# Substitutions in an antibody Fv designed against ribonuclease T1

The surface covered by the binder on ribonuclease T1 from Glomerellales consisted mostly of loops, bordered by a short stretch of helix and parts of the strands. It presented a mixture of aromatic, polar and charged side chains. All structures were modelled, and every gain or loss described here was a computational estimate, not a measurement.

Target sequence: MHLGAAIIAALSLTGYAFPRQRPGYVRMLPRANDTEISCGQTEYTLTEVRSAADAACQHVEDGTTAGSSSYPHTYRNQEGFDFNGVEGPFVEFPMKTSGVYKGGKPGADRVIINEKCVLAGQITHTGANGNAFVGCEGTS

Starting Fv: VH: QVQLVQSGGGLVKPGGSLRLSCAASGFTFSSPWMSWIRQAPGKGLEWVSDIDDDRGSTEYADFVKGRLTISRDNVKNSMYLHMNSLRVEDTAVYYCARGWINSVVWGQGTLVTVSA VL: EIVMTQSPGTLSLSPGETATLSCRASQMDKNGYAAWYQQRRGQAPRLLIYGNSSRATDTPDRFRGSGSGTDFILTISRLEPEDFAVYYCQYRGSKSSTFGQGTKLEIK

Structure prediction before any mutation:
């Protein structure tokens, strides 16, 4: 517990929630009645989507994965999603209503970002054949 | 710190079989996608096959379909290329590679020679 | 199948100069991107550029990737002796990948 007391260094410290540089990451705008995205029967708030995407972006920038998992990792878009024209390379990261994924079972739902941390969409195994993905609401 | 160590190459007659191995160390149980890439003597790089970490799904170049099979064993942290019905034109150095988003780790290469 | 065509086949330059290497894909894959690799004699390839223009870990900033669609460029400014090697582009699609035939960058 050093030094919030450090006087002049406090200026260098006080700027210092260091959000990683996130050029091209689109800020989600609040919209009336548009606060949830469905993946199968699971509903996510835009805050939950954003939090998962931000965590994925942080891992990409740091070169890390969550816990002992392989997430985030490359998603090659074998299913051919349009992602509203967002270009790859993409990564996938688990998305959960219980909080930001920290490791363990990933569940069925994913947020997709590109390597520049632009949100591309949300996809899920729920309702797909085998290990494939289908788009969550709003992802085509 | 991440290393890929290859083994299993050698000399084989046309129509023969080999299994190439690629063992990973210095990273955790699961890994990103992995690939086989080959290079014939004096020639360029040629993609052979990929395997997806998440689903174990595989993709192959057209020229090798039906003869070469990629697999992985996440318990042993290893990837394999099962090679059958080998032809002289399969003679090459075979590299395994492990991709991370902003980097690729390469194995040292394994020479496969197919000769009568 | 996407074909990647590199040009020139050989590029002869001196240290300190700027190299421009081109790679063209035969068709557009909306999910595809280019990567660039350096291969020195007797070594495995090394990733330089991915996602068309993003530098890989430890790639010097004198290496710059550009382009989109079907046309991709690797520019190497202020060439150093260790930069004289063979360079490959790779087009990665959603279900397949293809390398170009390579460009040899040699000392004039």
């Amino acid at each position: 517990m050093h030094l919030g007391a450090a006087i002049i260094a406090a200026l260098s410290l006080t700027g210092y929630a260091f959000p990683r540089q996130r050029p091209g990451y689109v800020r989600m705008l609040p919209r009336a009645n548009d606060t949830e995205i469905s993946c199968g029967q699971t509903e996510y708030t835009l805050t939950e989507v954003r939090s998962a995407a931000d965590a994925a972006c942080q891992h990409v920038e740091d070169g890390t994965t969550a816990g002992s998992s392989s997430y985030p990792h490359t998603y090659r878009n074998q299913e051919g999603f349009d992602f509203n024209g967002v270009e790859g390379p993409f990564v996938e990261f688990p998305m959960k209503t219980s909080g930001v994924y920290k490791g363990g079972k990933p569940g069925a739902d994913r947020v997709i970002i590109n390597e520049k941390c632009v949100l591309a969409g949300q996809i899920t195994h729920t309702g797909a054949n085998g290990n494939a993905f289908v788009g969550c609401e709003g992802t085509s | 710190q991440v290393q890929l160590v290859q083994s299993g190459g050698g000399l084989v007659k046309p129509g023969g079989s080999l299994r190439l191995s690629c063992a990973a160390s210095g990273f955790t149980f699961s890994s990103p996608w992995m690939s086989w890439i080959r290079q014939a003597p004096g020639k360029g790089l040629e993609w052979v096959s990929d395997i997806d970490d998440d689903r174990g799904s595989t993709e192959y170049a057209d020229f090798v379909k039906g003869r070469l099979t990629i697999s992985r064993d996440n318990v042993k942290n290893s990837m394999y290329l099962h090679m059958n019905s080998l032809r002289v034109e399969d003679t090459a150095v075979y590299y395994c590679a492990r991709g991370w988003i902003n980097s690729v780790v390469w194995g040292q290469g394994t020479l496969v020679t197919v000769s009568a | 199948e996407i074909v990647m065509t590199q040009s020139p086949g050989t590029l002869s330059l001196s240290p300190g100069e700027t190299a421009t290497l081109s790679c063209r894909a035969s068709q557009m894959d909306k999910n595809g991107y280019a990567a660039w690799y350096q291969q020195r004699r007797g070594q495995a390839p090394r990733l330089l550029i991915y996602g068309n223009s993003s530098r890989a870990t430890d790639t010097p900033d004198r290496f710059r990737g550009s382009g989109s669609g079907t046309d991709f460029i690797l520019t190497i400014s202020r060439l150093e002796p260790e930069d004289f090697a063979v360079y490959y582009c790779q087009y990665r699609g959603s279900k397949s990948s293809t390398f170009g035939q390579g460009t040899k960058l040699e000392i004039k």

The prefixes H: and L: mark the binder's heavy and light chains, and unprefixed residues belong to the target. Numbering is sequential along each chain and follows no antibody scheme. Each step was made from, and compared with, the best design so far.

## 1. H:Asp50Trp

This substitution in CDR-H2 was predicted to stabilize the complex greatly. The starting design had no reliable binding pose, whereas the variant placed H:Trp50 against Arg76. An indole ring offers a broad face to an arginine side chain, which may have helped settle the antibody, although there were no earlier contacts to compare. The variant became the best design so far.

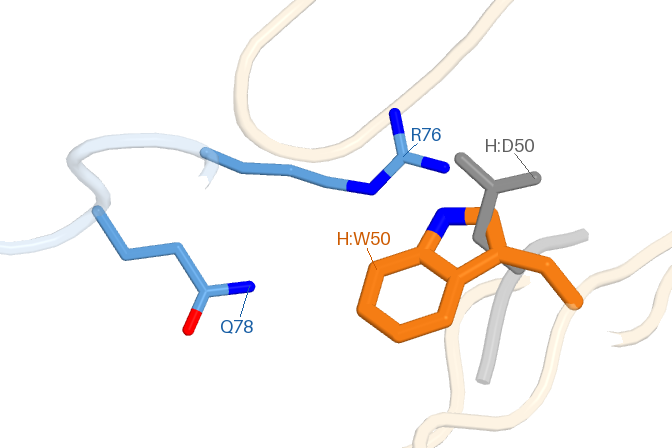
H:Asp50Trp beside Arg76 and Gln78, with the old side chain in gray, the new one in orange and target residues in blue. Only one of the repeated predictions is pictured each time, with dashes for its possible hydrogen bonds; the text follows the consensus of the predictions, so the two can differ.

## 2. H:Asp54Glu

Lengthening this CDR-H2 side chain was expected to enhance affinity. H:Asp54 had packed against and hydrogen-bonded to Tyr71 and His73. H:Glu54 gave up the packing but kept the hydrogen bonds and formed a salt bridge with Arg110. The extra methylene probably brought the carboxylate within reach of that positive charge, offsetting the nearby Glu92. Its neighbor H:Arg55 moved from Asn131 and Phe133 to Gln78. The substitution was carried forward.

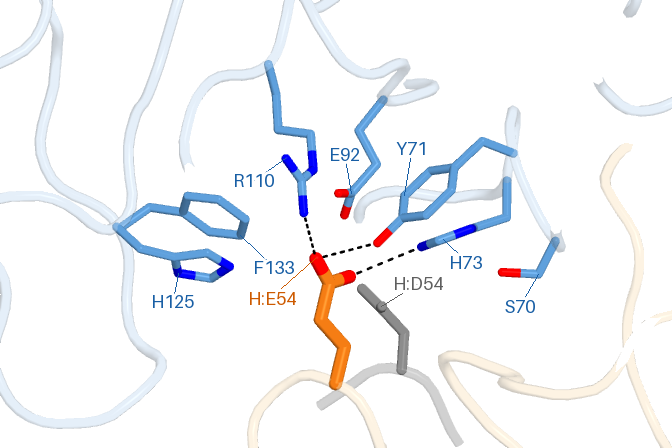
H:Asp54Glu among target residues including Tyr71, His73, Glu92 and Arg110.

## 3. L:Gly51Val

Valine at this CDR-L2 position was predicted to destabilize the complex severely. L:Gly51 had only grazed Pro89 and Glu115, and the variant could not be placed reliably on the target. A branched side chain may have crowded the site or disfavored a backbone conformation open to glycine. Glycine was retained.

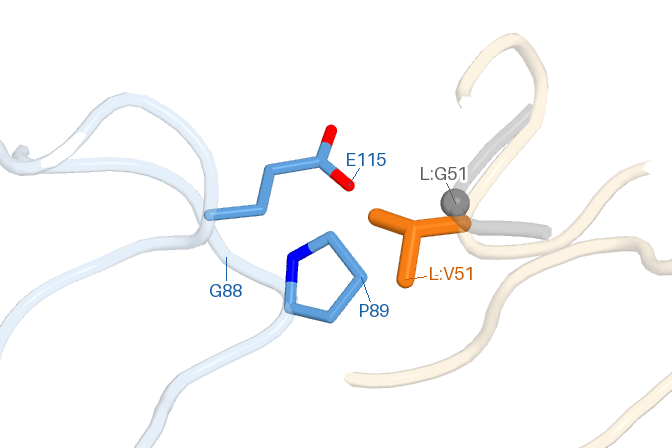
L:Gly51Val laid onto the earlier design's pose, near Gly88, Pro89 and Glu115.

## 4. H:Ser57Arg

A large reduction in affinity was expected from this CDR-H2 substitution. Where serine had just brushed Gln78, arginine packed against it and formed a salt bridge with Glu79. However, H:Arg55 lost its packing on Gln78, L:Tyr33 lost its hydrogen bond to the Gly88 backbone, and L:Arg92 approached the like-charged Arg76. These shifts may have outweighed the new ion pair, and the variant was dropped.

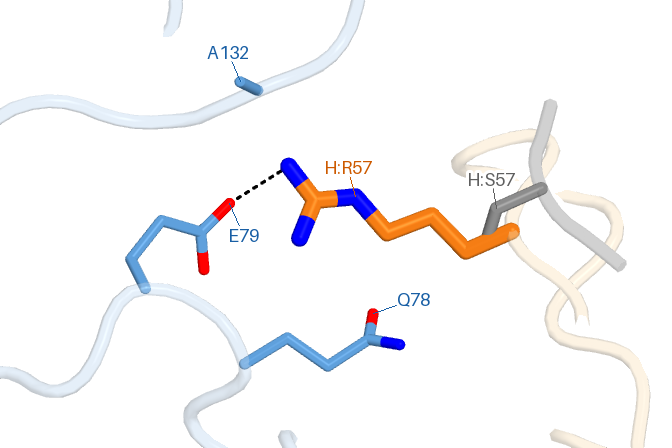
H:Ser57Arg with Gln78, Glu79 and Ala132.

## 5. H:Pro32Ser, L:Tyr50Thr and L:Lys95Ile

Together, these substitutions were predicted to destabilize the complex strongly, leaving no dependable pose. H:Pro32 in CDR-H1 had packed against His73, while framework residue L:Tyr50 and CDR-L3 residue L:Lys95 had made glancing contact with Glu115 and Gln78, respectively. Losing the rigid proline ring was one plausible cause, but the effects could not be separated. None was kept.

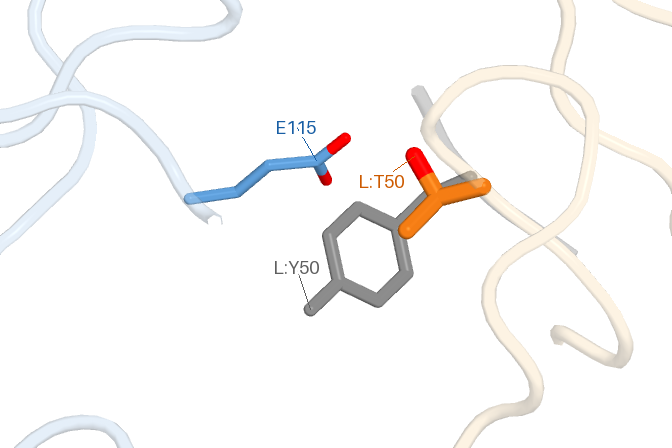
L:Tyr50Thr laid onto the earlier design's pose, next to Glu115.

## 6. H:Trp100Leu

Affinity was expected to fall with leucine at this CDR-H3 position. The tryptophan had lightly touched Thr65 and Thr74, whereas leucine made no persistent target contact. H:Asn102 gained a hydrogen bond to the Val60 backbone, evidently without compensating. The larger ring may have filled space or supported the loop, and it stayed in the design.

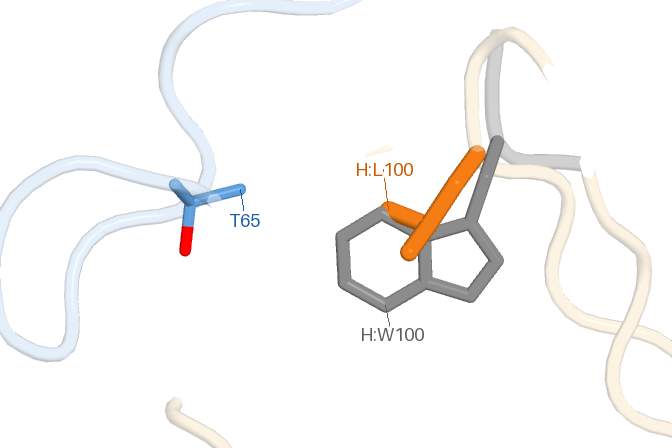
H:Trp100Leu near Thr65.

## 7. H:Val104Asp

This CDR-H3 substitution was predicted to destabilize the complex drastically. No credible pose remained, although H:Val104 had made no sustained contact with the target. The contacts therefore did not explain the loss; a charge here may have disturbed hydrophobic packing within the antibody. Valine was retained.

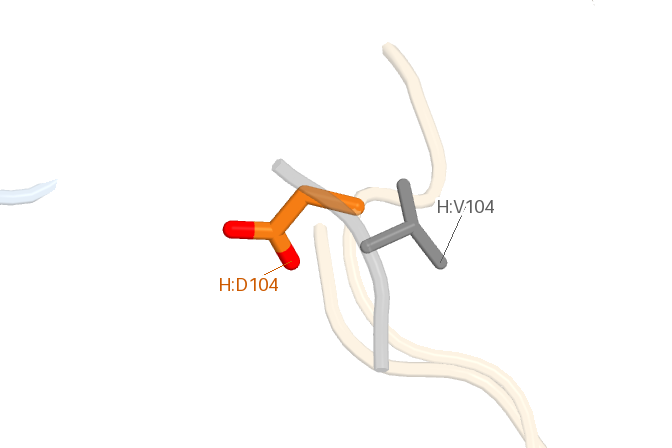
H:Val104Asp laid onto the earlier design's pose, with no target residue close enough to be drawn.

## 8. L:Tyr33Phe, L:Tyr50Thr and L:Ser94Thr

The combination was expected to reduce affinity sharply. In CDR-L1, L:Phe33 still packed against Pro89 but no longer against Gly88, and it lacked the hydroxyl to hydrogen-bond to the Gly88 backbone. L:Thr50 lost the faint contact with Glu115. In CDR-L3, L:Ser94 had packed against Gln78 and bonded to it through its backbone, whereas the L:Thr94 backbone bonded to Arg76. H:Pro32 also came away from His73. No single substitution could be blamed, and all were discarded.

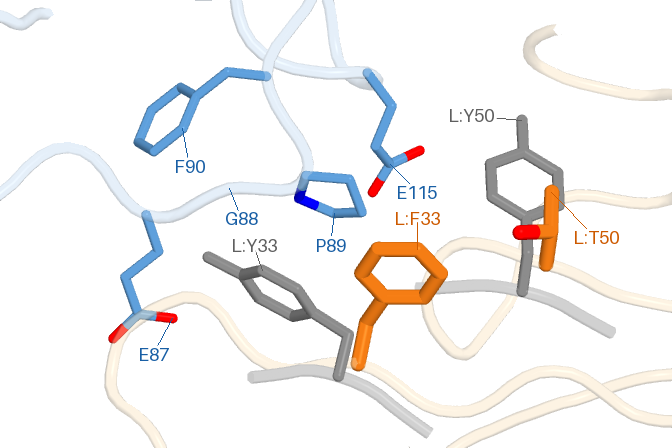
L:Tyr33Phe and L:Tyr50Thr with target residues including Gly88, Pro89 and Glu115.

## 9. H:Trp50Asp, H:Ser57Ile and H:Gly99Ile

This set was predicted to stabilize the complex. The restored H:Asp50 formed a salt bridge with Arg76 in place of the tryptophan's packing. H:Ile57 packed against Gln78 without adding charge, while H:Ile99 in CDR-H3, like the glycine before it, had no lasting target contact. H:Arg55 regained Phe133 and the Asn131 backbone, and H:Trp100 packed against Gly63.

Because aspartate had also been present in the poorly posed starting design, its value probably depended on the surrounding substitutions. Credit could not be divided, and all three entered the best design so far.

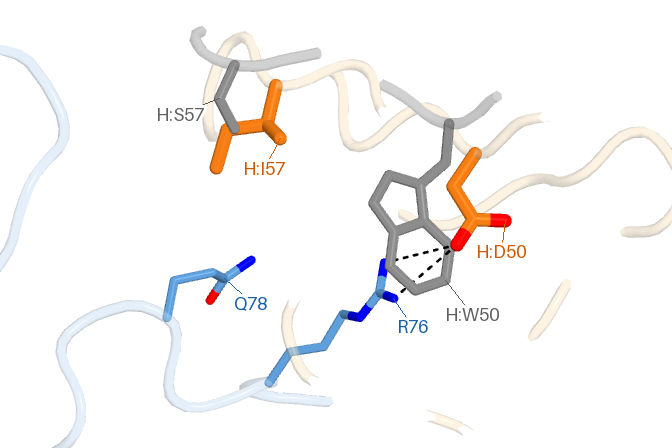
H:Trp50Asp and H:Ser57Ile beside Arg76 and Gln78.

## 10. H:Ser30Tyr, L:Ser54His and L:Ser96Trp

Replacing these serines with bulkier rings was expected to reduce affinity substantially. In CDR-H1, packing against Ser70 dwindled to a slight touch with H:Tyr30. In CDR-L2, L:His54 kept the hydrogen bond to Glu115 and added packing, while L:Trp96 in CDR-L3 only skimmed Arg76, as serine had. These modest changes did not account for so large a loss, though the added bulk may have strained the loops. The serines were kept.

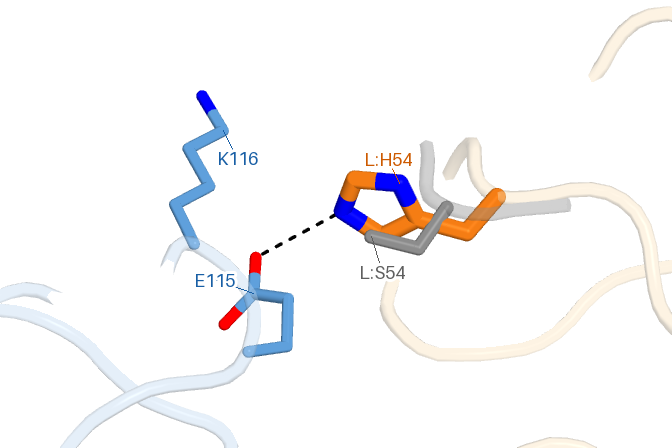
L:Ser54His beside Glu115 and Lys116.

## 11. H:Ser31Asp, H:Trp100Phe and H:Ile101Phe

A pronounced destabilization of the complex was predicted for this group. H:Trp100 had packed against Gly63 and hydrogen-bonded to the Pro72 backbone; phenylalanine, which has no ring NH, packed against His73 instead. H:Ile101 had nestled among Val60, Pro72, His73 and Val91. H:Phe101 kept the valines and gained a backbone hydrogen bond to Thr74, but lost Pro72 and His73. H:Asp31 in CDR-H1 made only a new, marginal contact with Ser70. A poorer fit of CDR-H3 was a likely explanation, though it was not isolated. The set was rejected.

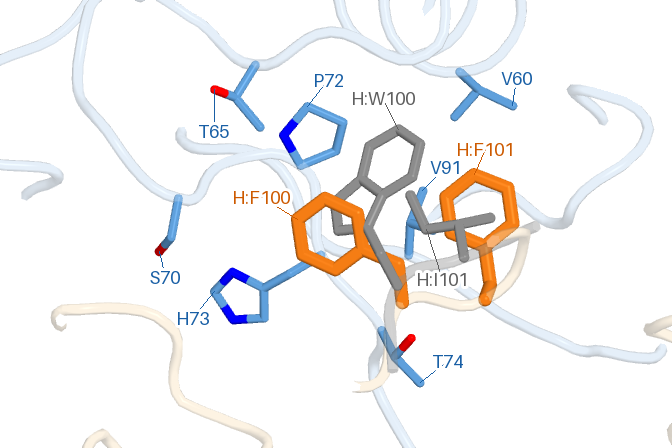
H:Ile101Phe and H:Trp100Phe among target residues including Val60, Pro72, His73 and Val91.

## 12. L:Tyr33Ser

This substitution was expected to reduce affinity. Serine still packed against Pro89 but lost both the packing and the backbone hydrogen bond at Gly88. Together with the phenylalanine in step 8, this suggested that reaching Gly88 required a hydroxyl held at the end of a ring. Tyrosine was retained.

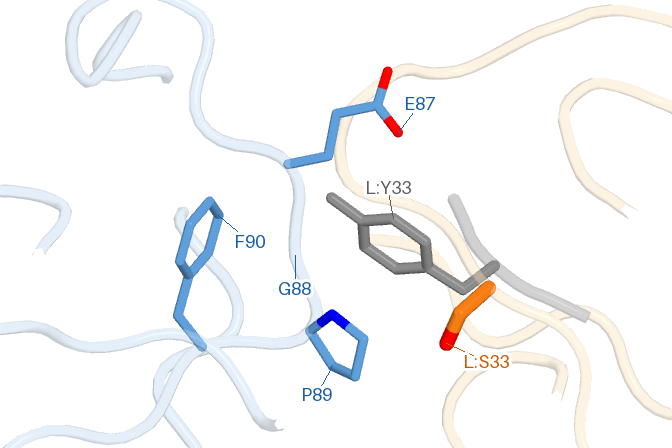
L:Tyr33Ser near Glu87, Gly88, Pro89 and Phe90.

## 13. H:Asp50Tyr

Tyrosine here was predicted to destabilize the complex. It exchanged the salt bridge with Arg76 for packing against that residue and a hydrogen bond to Gln78, while H:Trp33 gained contacts with His73 and the Thr74 backbone. Although an aromatic ring had helped in step 1, charge pairing appeared more valuable in this later background. Aspartate stayed.

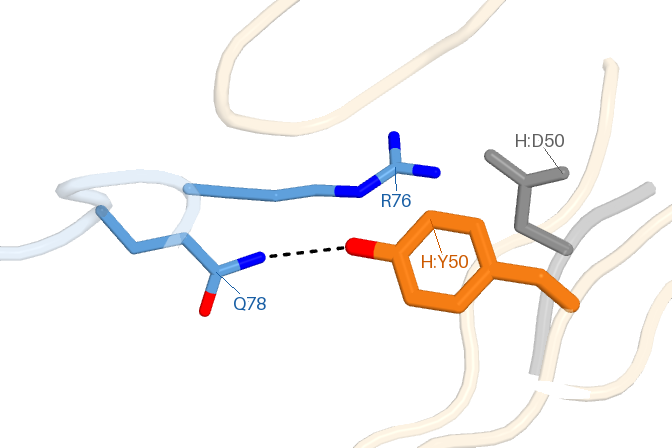
H:Asp50Tyr beside Arg76 and Gln78.

## 14. H:Trp33Thr

Shrinking this CDR-H1 residue was expected to reduce affinity greatly. The tryptophan had packed against Thr74 and Arg76, whereas threonine scarcely reached Arg76. L:Tyr33 also lost its hold on Gly88, suggesting that the indole helped position both chains. The substitution was not kept.

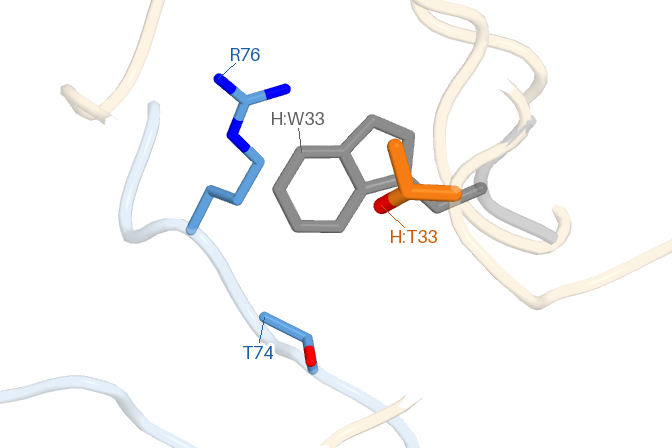
H:Trp33Thr with Thr74 and Arg76.

## Final design and target preferences

The best design overall came from step 9 and was predicted to form a far more stable complex than the start, with a confidently modelled interface. Its net substitutions were H:Asp54Glu, H:Ser57Ile and H:Gly99Ile.

Final Fv: VH: QVQLVQSGGGLVKPGGSLRLSCAASGFTFSSPWMSWIRQAPGKGLEWVSDIDDERGITEYADFVKGRLTISRDNVKNSMYLHMNSLRVEDTAVYYCARIWINSVVWGQGTLVTVSA VL: EIVMTQSPGTLSLSPGETATLSCRASQMDKNGYAAWYQQRRGQAPRLLIYGNSSRATDTPDRFRGSGSGTDFILTISRLEPEDFAVYYCQYRGSKSSTFGQGTKLEIK

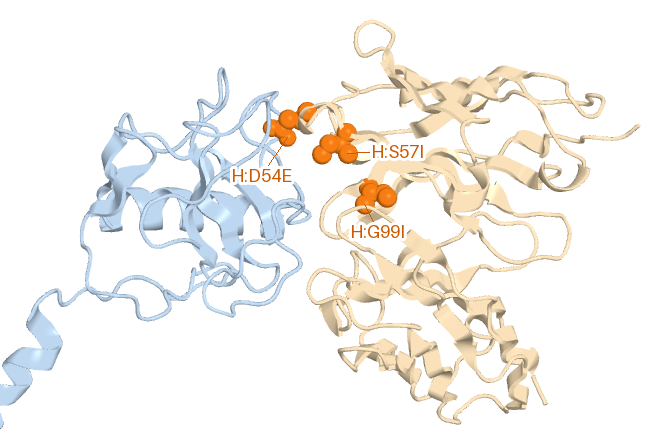
The whole final complex, with the target in pale blue, the binder in pale orange and side chains that differ from the start as orange spheres.

The predictions favored a binder centered on the target loop from Ser70 to Glu79. Arg76 was best met by a large ring at H:33 and, in the final background, a carboxylate at H:50. Tyr71 and His73 suited the longer acidic side chain of H:Glu54. In the preferred model, H:Ile57 lay against Gln78, H:Arg55 paired with Glu79, and the branched H:Ile101 filled the patch formed by Val60, Pro72, His73 and Val91, although these were not tested individually. Large rings able to donate hydrogen bonds to the target backbone were favored at H:100, facing Pro72, and at L:33, facing Gly88.

The predictions disfavored smaller side chains at H:33, H:100 and L:33, arginine at H:57, valine at L:51 and aspartate at H:104. Residues with little or no target contact were not necessarily free to change, and a new salt bridge did not guarantee a predicted gain when other contacts were displaced.